Researcher: The target is a peptidylprolyl isomerase: MGVTVKSQQPGDGSTYPKPGDKVTMHYTGTLENGKKFDSSVDRGQPFAVTIGVGQVIKGWDEGVPQMSLGEKAKLTISGDYAYGDRGYPGLIPPNATLIFDVHLLSVNVRSTRQALNIADSTGKEGCLDCSNG

The starting antibody Fv is: VH: QVQLVQSGAEVKKPGSSVKVSCKASGYTFTDYNIHWVRQAPGQGLEWMGEIDPGDGSTDYNQRFKGRVTITADESTSTAYMELSSLRSEDTAVYYCARPLPENPFVIGIWGQGTLVTVSS VL: DIVMTQTPLSLSVTPGQPASISCRSSQSIEKIGRHTPFHWYLQKPGQSPQLLIYEVSNRASGVPDRFSGSGSGTDFTLKISRVEAEDVGVYYCMQRLQFPFTFGQGTKLEIK

Co-folded model of the target and the binder:
Amino acid sequence: MGVTVKSQQPGDGSTYPKPGDKVTMHYTGTLENGKKFDSSVDRGQPFAVTIGVGQVIKGWDEGVPQMSLGEKAKLTISGDYAYGDRGYPGLIPPNATLIFDVHLLSVNVRSTRQALNIADSTGKEGCLDCSNG
Amino acid sequence: QVQLVQSGAEVKKPGSSVKVSCKASGYTFTDYNIHWVRQAPGQGLEWMGEIDPGDGSTDYNQRFKGRVTITADESTSTAYMELSSLRSEDTAVYYCARPLPENPFVIGIWGQGTLVTVSS
Amino acid sequence: DIVMTQTPLSLSVTPGQPASISCRSSQSIEKIGRHTPFHWYLQKPGQSPQLLIYEVSNRASGVPDRFSGSGSGTDFTLKISRVEAEDVGVYYCMQRLQFPFTFGQGTKLEIK
């Protein structure tokens, strides 16, 4: 299935992230049994990342662009679009389906020079792709 | 504010068991796993296992096969590590640890350690 | 088990001079997603271990910028650009790629 996006509160209905856009969002990620494994809300700081370019799990790269600015949505992400066969030992089981509550807070227009420096992003702490431990 | 406070030092005879406690405060106990790590005198760190306090599930280092039991009591926000069939080489400082506040991927908060001495 | 091998095991450094600690793993520490589950801990004399650098290169809160980490695959390095007296202790690398989680044997840093 990949990723399923279920809107909880509508956004502006017109501003959707495109590949290469910088977005900020709040999120809370849980396993199917409801156990939380990560949350930007708990840290009190929105997560910033360049979407659609492989800097987050595939389920986010495909799911977040389906959300408009200001939207709150539930993303249900199959294991192969998340952490796959390996999981994350002690936290995310192999092939686990992940559920994210996401609130898309901003979509930035990128400049030509900013696009070349996307890799300088400080999205290493608390990343939604959970590749940032 | 987040703290892990461990029980006091113990002296045990070979063949007996020890149960070390780790009381958590300053956070929701069931939100984060508790790890146990030991350090023999003058030696390095050795991971023993972990528990999810929410459902009681555990992962153990097979080196301790059958001798270590890790438990958690939600009502007291306390984790326990019990090591049975003690030997002199089990003399060590035993630490509990948990992930950094709101970051479950990285162990970053440690208890003060509990010295367990096994002597005949 | 993934064996983590540190070199040197002991290091004596004049204050203000650099230090470098190597950690080699018996298997590649592959990424989980975009993150490498490889960390550095410092245990100061008489204290519990403390997180120093997480995921190869990210400094933990409160860690001075004279500490830096690098590496990939099986080879990782911790560098201290200018050693200070407060840096004395034992440095451990650690992997959490797979069970059991394992530490290096430690590198003791002393002031000369």
């Amino acid at each position: 299935m990949g990723v399923t996006v279920k809107s909880q509160q509508p956004g502006d209905g017109s501003t959707y992230p495109k590949p290469g856009d910088k977005v900020t969002m709040h999120y809370t990620g849980t396993l199917e049994n409801g156990k939380k494994f990560d949350s930007s809300v708990d840290r009190g700081q929105p997560f910033a990342v360049t979407i659609g370019v492989g800097q987050v799990i595939k389920g986010w790269d495909e799911g977040v662009p389906q959300m408009s600015l200001g939207e709150k949505a539930k993303l249900t992400i199959s294991g192969d679009y998340a952490y796959g066969d390996r999981g994350y030992p002690g936290l995310i089981p192999p092939n686990a389906t992940l559920i994210f509550d996401v609130h898309l807070l901003s979509v930035n227009v990128r400049s030509t020079r900013q696009a070349l420096n996307i890799a300088d992003s400080t999205g290493k702490e608390g990343c939604l792709d959970c590749s940032n431990g | 504010q987040v703290q892990l406070v461990q029980s006091g030092a113990e002296v045990k005879k070979p063949g007996s068991s020890v149960k070390v406690s780790c009381k958590a405060s300053g956070y929701t106990f069931t939100d984060y796993n508790i790890h146990w790590v030991r350090q023999a005198p003058g030696q390095g760190l050795e991971w023993m296992g972990e528990i999810d306090p929410g459902d009681g599930s555990t992962d153990y280092n097979q080196r301790f096969k059958g001798r270590v039991t890790i438990t958690a009591d939600e009502s007291t926000s306390t984790a326990y590590m019990e090591l049975s069939s003690l030997r002199s080489e089990d003399t060590a400082v035993y630490y509990c640890a948990r992930p950094l506040p709101e970051n479950p991927f990285v162990i970053g908060i440690w208890g003060q350690g509990t010295l367990v001495t096994v002597s005949s | 088990d993934i064996v983590m091998t540190q070199t040197p095991l002991s290091l004596s450094v004049t204050p203000g001079q650099p230090a470098s600690i190597s950690c080699r793993s018996s298997q590649s520490i592959e990424k989980i997603g975009r993150h490498t589950p490889f960390h550095w801990y410092l245990q100061k004399p008489g204290q519990s271990p403390q997180l120093l650098i997480y995921e190869v290169s990210n400094r933990a809160s409160g860690v001075p910028d004279r500490f830096s980490g690098s590496g990939s695959g099986t080879d990782f390095t911790l560098k201290i650009s200018r050693v200070e007296a407060e840096d004395v202790g034992v440095y451990y690398c650690m992997q959490r790629l797979q069970f059991p989680f394992t530490f290096g044997q430690g590198t003791k840093l002393e002031i000369k």

Modeller: Every structure and outcome here comes from comparing computed predictions, not from measurement.

Researcher: Numbering each chain sequentially, with target residues unprefixed, how does H:F105→L/L:E55→D fare against the starting baseline?

Modeller: It is predicted to fare far worse. In the baseline, H:F105 in CDR-H3 rests against D38, Y88 and L91, while L:E55 only grazes G133. The mutant has no reliable placement. Losing the aromatic ring is the likelier cause, though the replacements aren't separated.

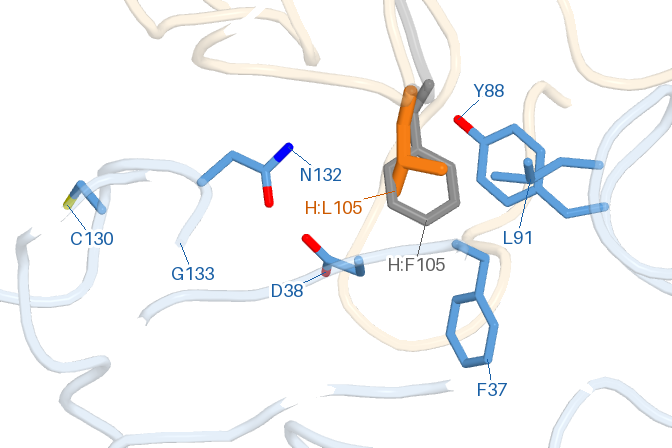
H:F105→L near target F37, D38, Y88 and L91, with the old side chain gray, the new one orange and target residues blue. Dashes in these pictures mark polar contacts in a single prediction; some don't hold up in repeat predictions, and the text doesn't count them.

Researcher: Would H:D59→E/H:F105→L hurt binding?

Modeller: Yes, it's predicted to hurt badly. H:D59 in CDR-H2 hardly reaches G90, and again no convincing pose emerges. Both mutants share H:F105→L, which suggests leucine cannot cover the surface that phenylalanine does.

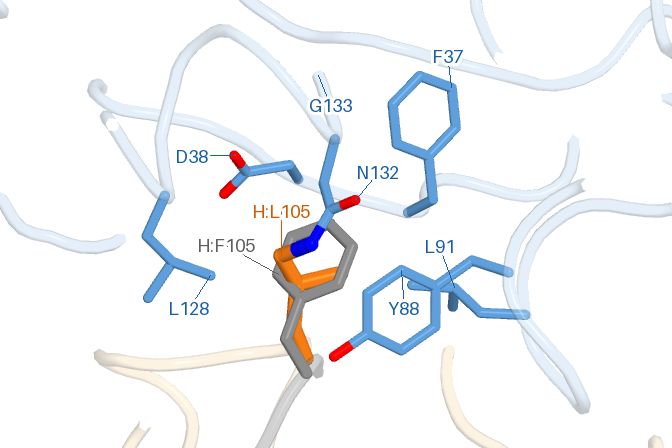
H:F105→L beside target F37, D38, Y88 and L91.

Researcher: Does L:I32→W/L:N58→Q bind less or more avidly than the baseline?

Modeller: Far less avidly, by prediction. L:I32 in CDR-L1 nestles against Y83, R86 and Y88, whereas L:N58 has no consistent partner. Tryptophan may be too bulky there, but the mutant's placement is too uncertain to show that.

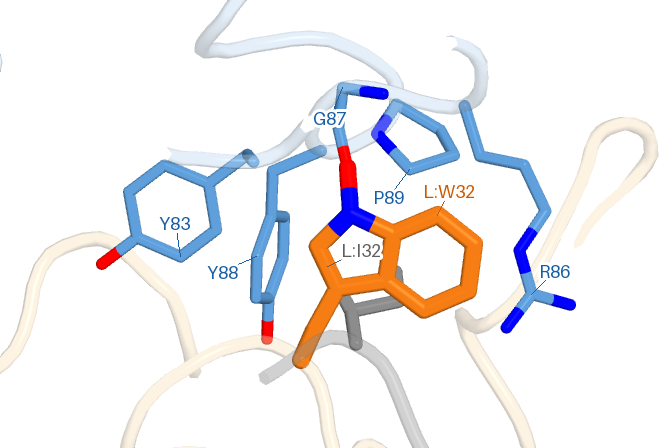
L:I32→W near target Y83, R86 and Y88.

Researcher: How does L:I32→W/L:R96→K fare?

Modeller: Far worse in the model. L:R96 in CDR-L3 normally lies against Y88 and hydrogen-bonds to the P89 backbone, which the shorter lysine might not manage. With no dependable pose and tryptophan present again, either replacement could be responsible.

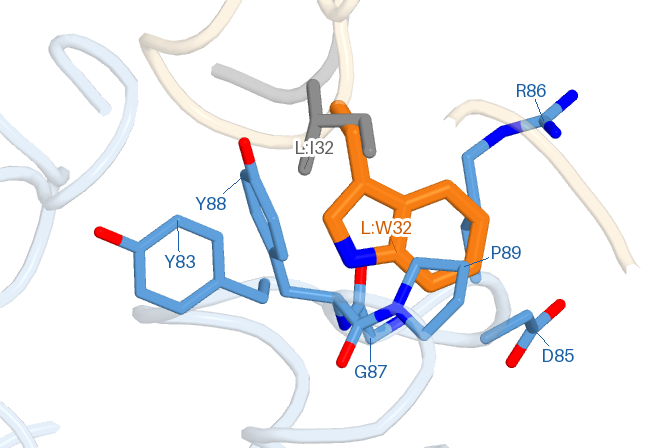
L:I32→W, laid onto the earlier design's pose, near target Y83, R86 and Y88.

Researcher: Would L:K31→T/L:I32→R weaken the binder's hold?

Modeller: No, it's predicted to help greatly, and this becomes the baseline. The pose shifts. L:R32 keeps contact with Y83 and hydrogen-bonds to the backbones of D80 and A82, plausibly because arginine offers long reach and several donors for carbonyl oxygens. L:T31 brushes Y83 and Y88, where lysine had no steady contact. The L:H35 backbone gains a hydrogen bond to Y88, while H:D52 loses its packing against K35. The contacts point to arginine, but threonine may contribute.

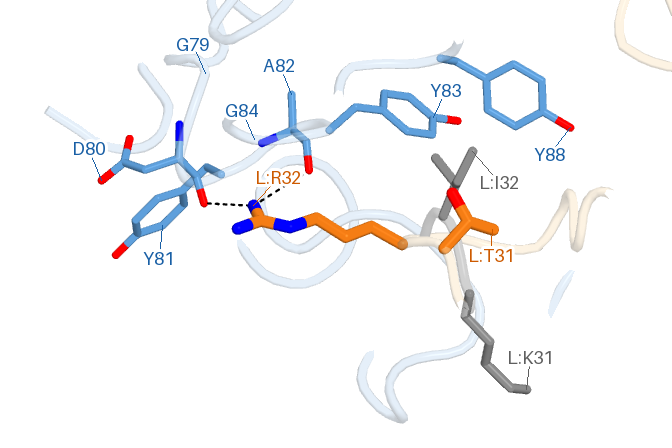
L:K31→T/L:I32→R near target D80, A82, Y83 and Y88, with the old binder laid onto the new pose.

Researcher: Is L:R32→V/L:L97→E a less or more avid binder?

Modeller: Much less avid, as modelled. Valine still touches Y83, but its side chain cannot hydrogen-bond to D80 or A82. L:H35 also loses its bond to Y88, although L:P37 now meets that ring. In CDR-L3, L:E97 trades leucine's packing against R86 for a salt bridge, which apparently doesn't compensate.

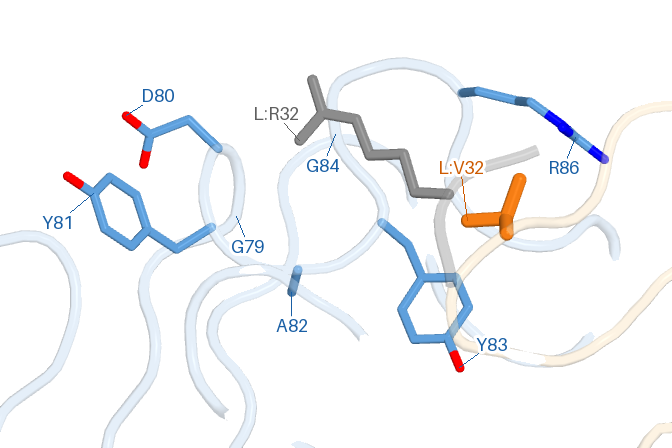
L:R32→V near target D80, A82, Y83 and R86.

Researcher: How does L:G33→N/L:L97→V compare with the baseline?

Modeller: It is predicted to do far worse. L:G33 skims Q55, V56 and I57, and L:L97 leans on R86. The mutant can't be placed with confidence, so contacts don't reveal which replacement does the damage.

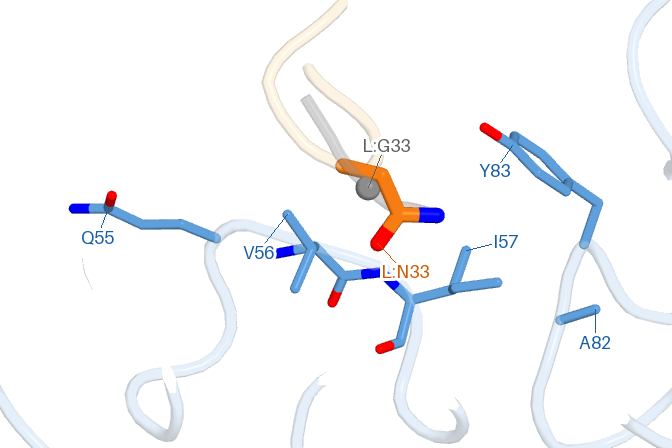
L:G33→N near target Q55, V56 and I57.

Researcher: Would H:P104→L/L:R34→P hurt how the binder sticks?

Modeller: No, it's expected to help, and both replacements carry forward. In CDR-H3, H:P104 sat against D38, whereas leucine reaches hydrophobic F37 and L91. In CDR-L1, L:P34 gives up arginine's hydrogen bond to Y27 but stays against F47. Meanwhile L:T31 settles onto Y88 and L:H35 hydrogen-bonds to D38. Better nonpolar matching may explain the gain, though neither replacement is tested alone.

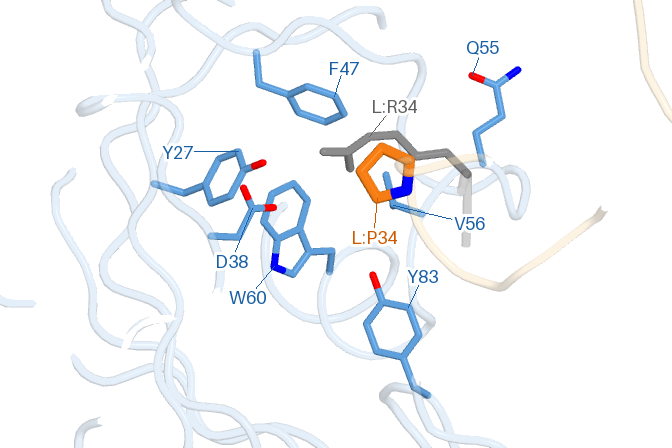
L:R34→P near target Y27, D38 and F47.

Researcher: Does H:E102→L bind less or more avidly?

Modeller: Far less avidly, the prediction says. This CDR-H3 glutamate lies against R43 and hydrogen-bonds to it through its own backbone; leucine keeps only the packing. Removing a negative charge beside arginine is a plausible cost. CDR-L1 also rearranges, gaining backbone bonds to Y83 and Q55 while losing the L:T31 contact with Y88 and the L:R32 bond to D80.

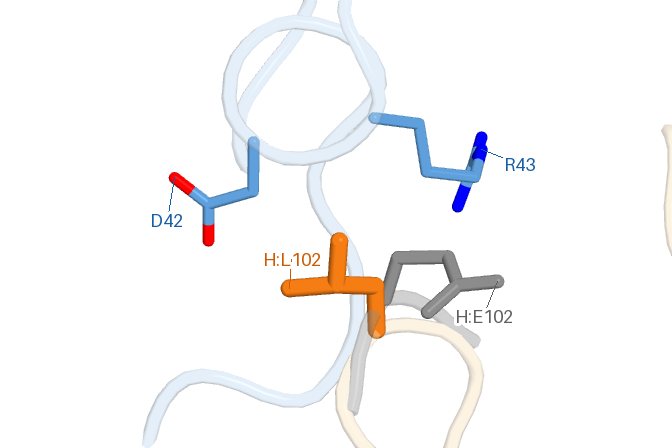
H:E102→L beside target D42 and R43.

Researcher: How does H:E50→K/L:R96→Y fare?

Modeller: Much worse, as computed. Either residue at H:50, in CDR-H2, scarcely meets G90. L:Y96 stays against Y88 and adds a backbone hydrogen bond to it, but loses arginine's bond to P89. L:R32 leaves D80 and A82 for Y88, close to positively charged R86. That repulsion and the lost P89 bond may both matter, as may the charge reversal at H:50.

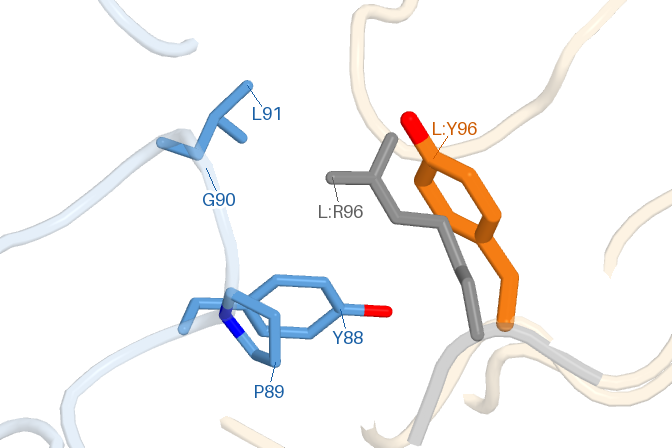
L:R96→Y near target Y88, P89, G90 and L91.

Researcher: Would H:N33→H/H:D52→Y hurt binding?

Modeller: Yes, a large loss is predicted. Histidine preserves the hydrogen bond from CDR-H1 to the G90 backbone, but tyrosine in CDR-H2 replaces the K35 salt bridge with packing alone. H:E102 loses its bond to R43, and L:R32 again drifts toward R86. The missing charge pair is a reasonable suspect, though it isn't isolated.

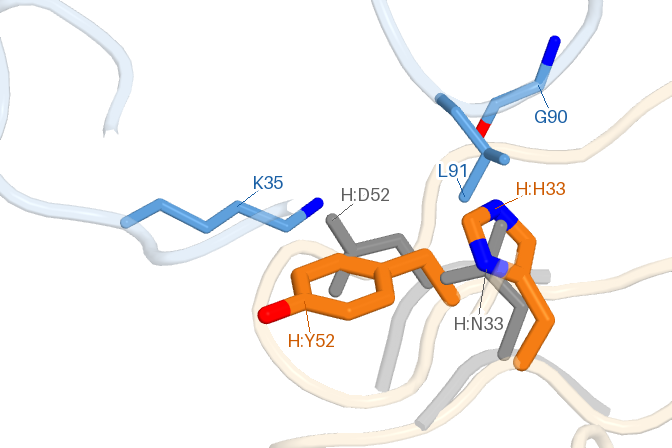
H:N33→H/H:D52→Y near target K35, G90 and L91.

Researcher: Does H:E50→H/L:R96→Q bind less or more avidly?

Modeller: Far less avidly in the model. H:H50 sits more snugly against G90, but L:Q96 retains only a faint touch of Y88 and P89, and L:H35 loses both its packing and its hydrogen bond with Y88. New contacts from H:F105 to I92 and L:P37 to Y88 seem insufficient to replace that grip.

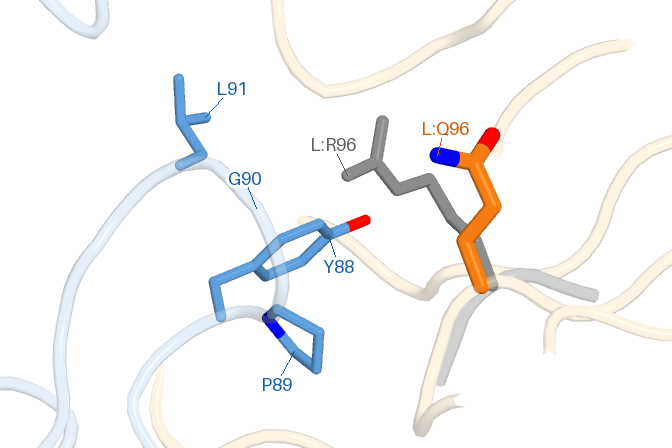
L:R96→Q near target Y88, P89 and G90.

Researcher: How does L:G33→L fare against the baseline?

Modeller: It is predicted to fare better, and becomes the baseline. Where glycine made only glancing contacts, leucine presses against Q55, and their backbones hydrogen-bond. L:R32 releases D80 and A82 to lie along V56 and I57, and L:T31 comes off Y88. Those earlier contacts therefore look dispensable when CDR-L1 gains a good fit against this neighbouring loop.

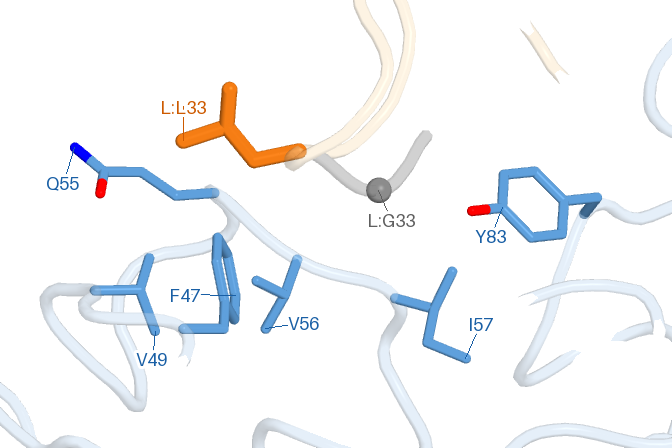
L:G33→L near target F47, Q55, V56 and I57.

Researcher: Would H:E50→L/L:L33→F loosen the binder's hold?

Modeller: Yes, it's predicted to hurt. H:50 remains at the fringe of G90. L:F33 contacts V56 instead of Q55 and lacks the backbone bond, while L:R32 loses V56 and I57. The larger ring may displace its neighbour, although the heavy-chain replacement could contribute.

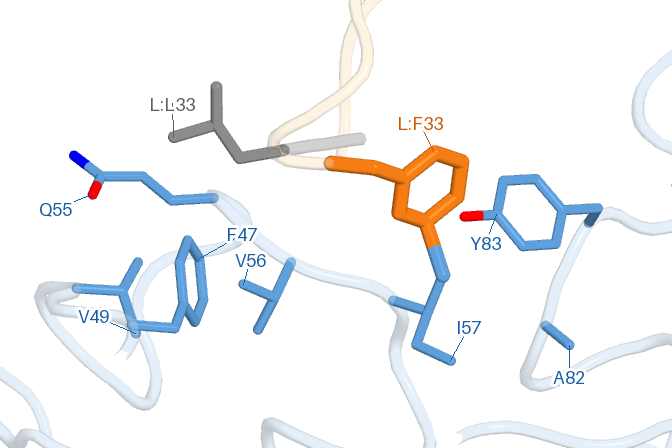
L:L33→F near target Q55, V56 and I57.

Researcher: Which design is best overall?

Modeller: The one carrying H:P104→L/L:K31→T/L:I32→R/L:G33→L/L:R34→P. It is predicted to bind far better than the start, with a confidently modelled interface.

Its sequence is: VH: QVQLVQSGAEVKKPGSSVKVSCKASGYTFTDYNIHWVRQAPGQGLEWMGEIDPGDGSTDYNQRFKGRVTITADESTSTAYMELSSLRSEDTAVYYCARPLPENLFVIGIWGQGTLVTVSS VL: DIVMTQTPLSLSVTPGQPASISCRSSQSIETRLPHTPFHWYLQKPGQSPQLLIYEVSNRASGVPDRFSGSGSGTDFTLKISRVEAEDVGVYYCMQRLQFPFTFGQGTKLEIK

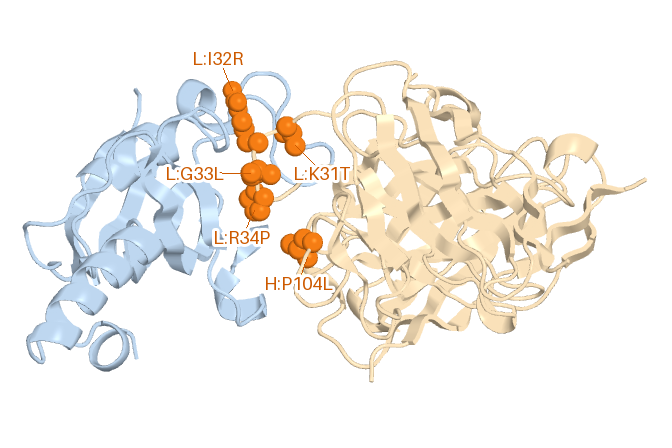
The final complex, with the target pale blue, the binder pale orange and side chains that differ from the start as orange spheres.

Researcher: What does this target want from a binder?

Modeller: The predictions favor hydrophobic cover over F37 and L91, from leucine at H:104 and an aromatic ring at H:105, which also meets D38 and Y88. They favor arginine at L:96, lying against Y88 and bonding to the P89 backbone. Around it, L:H35 bonds to D38 and Y88, L:L97 rests on R86, L:F99 and L:F101 contact P89, and H:N33 bonds to the G90 backbone.

In CDR-L1, the preferred combination is arginine at L:32, now bonding to the G54 backbone beside V56 and I57, leucine at L:33 against Q55, and proline at L:34 against F47. Acidic side chains are favored at H:52 and H:102, facing K35 and R43.

The predictions argue against removing those acids, shrinking H:F105, replacing L:R96 or L:L97, or putting large aromatics at L:32 or L:33. Only H:E102→L and L:G33→L are assessed alone, so the other preferences are inferred from paired replacements and modelled contacts.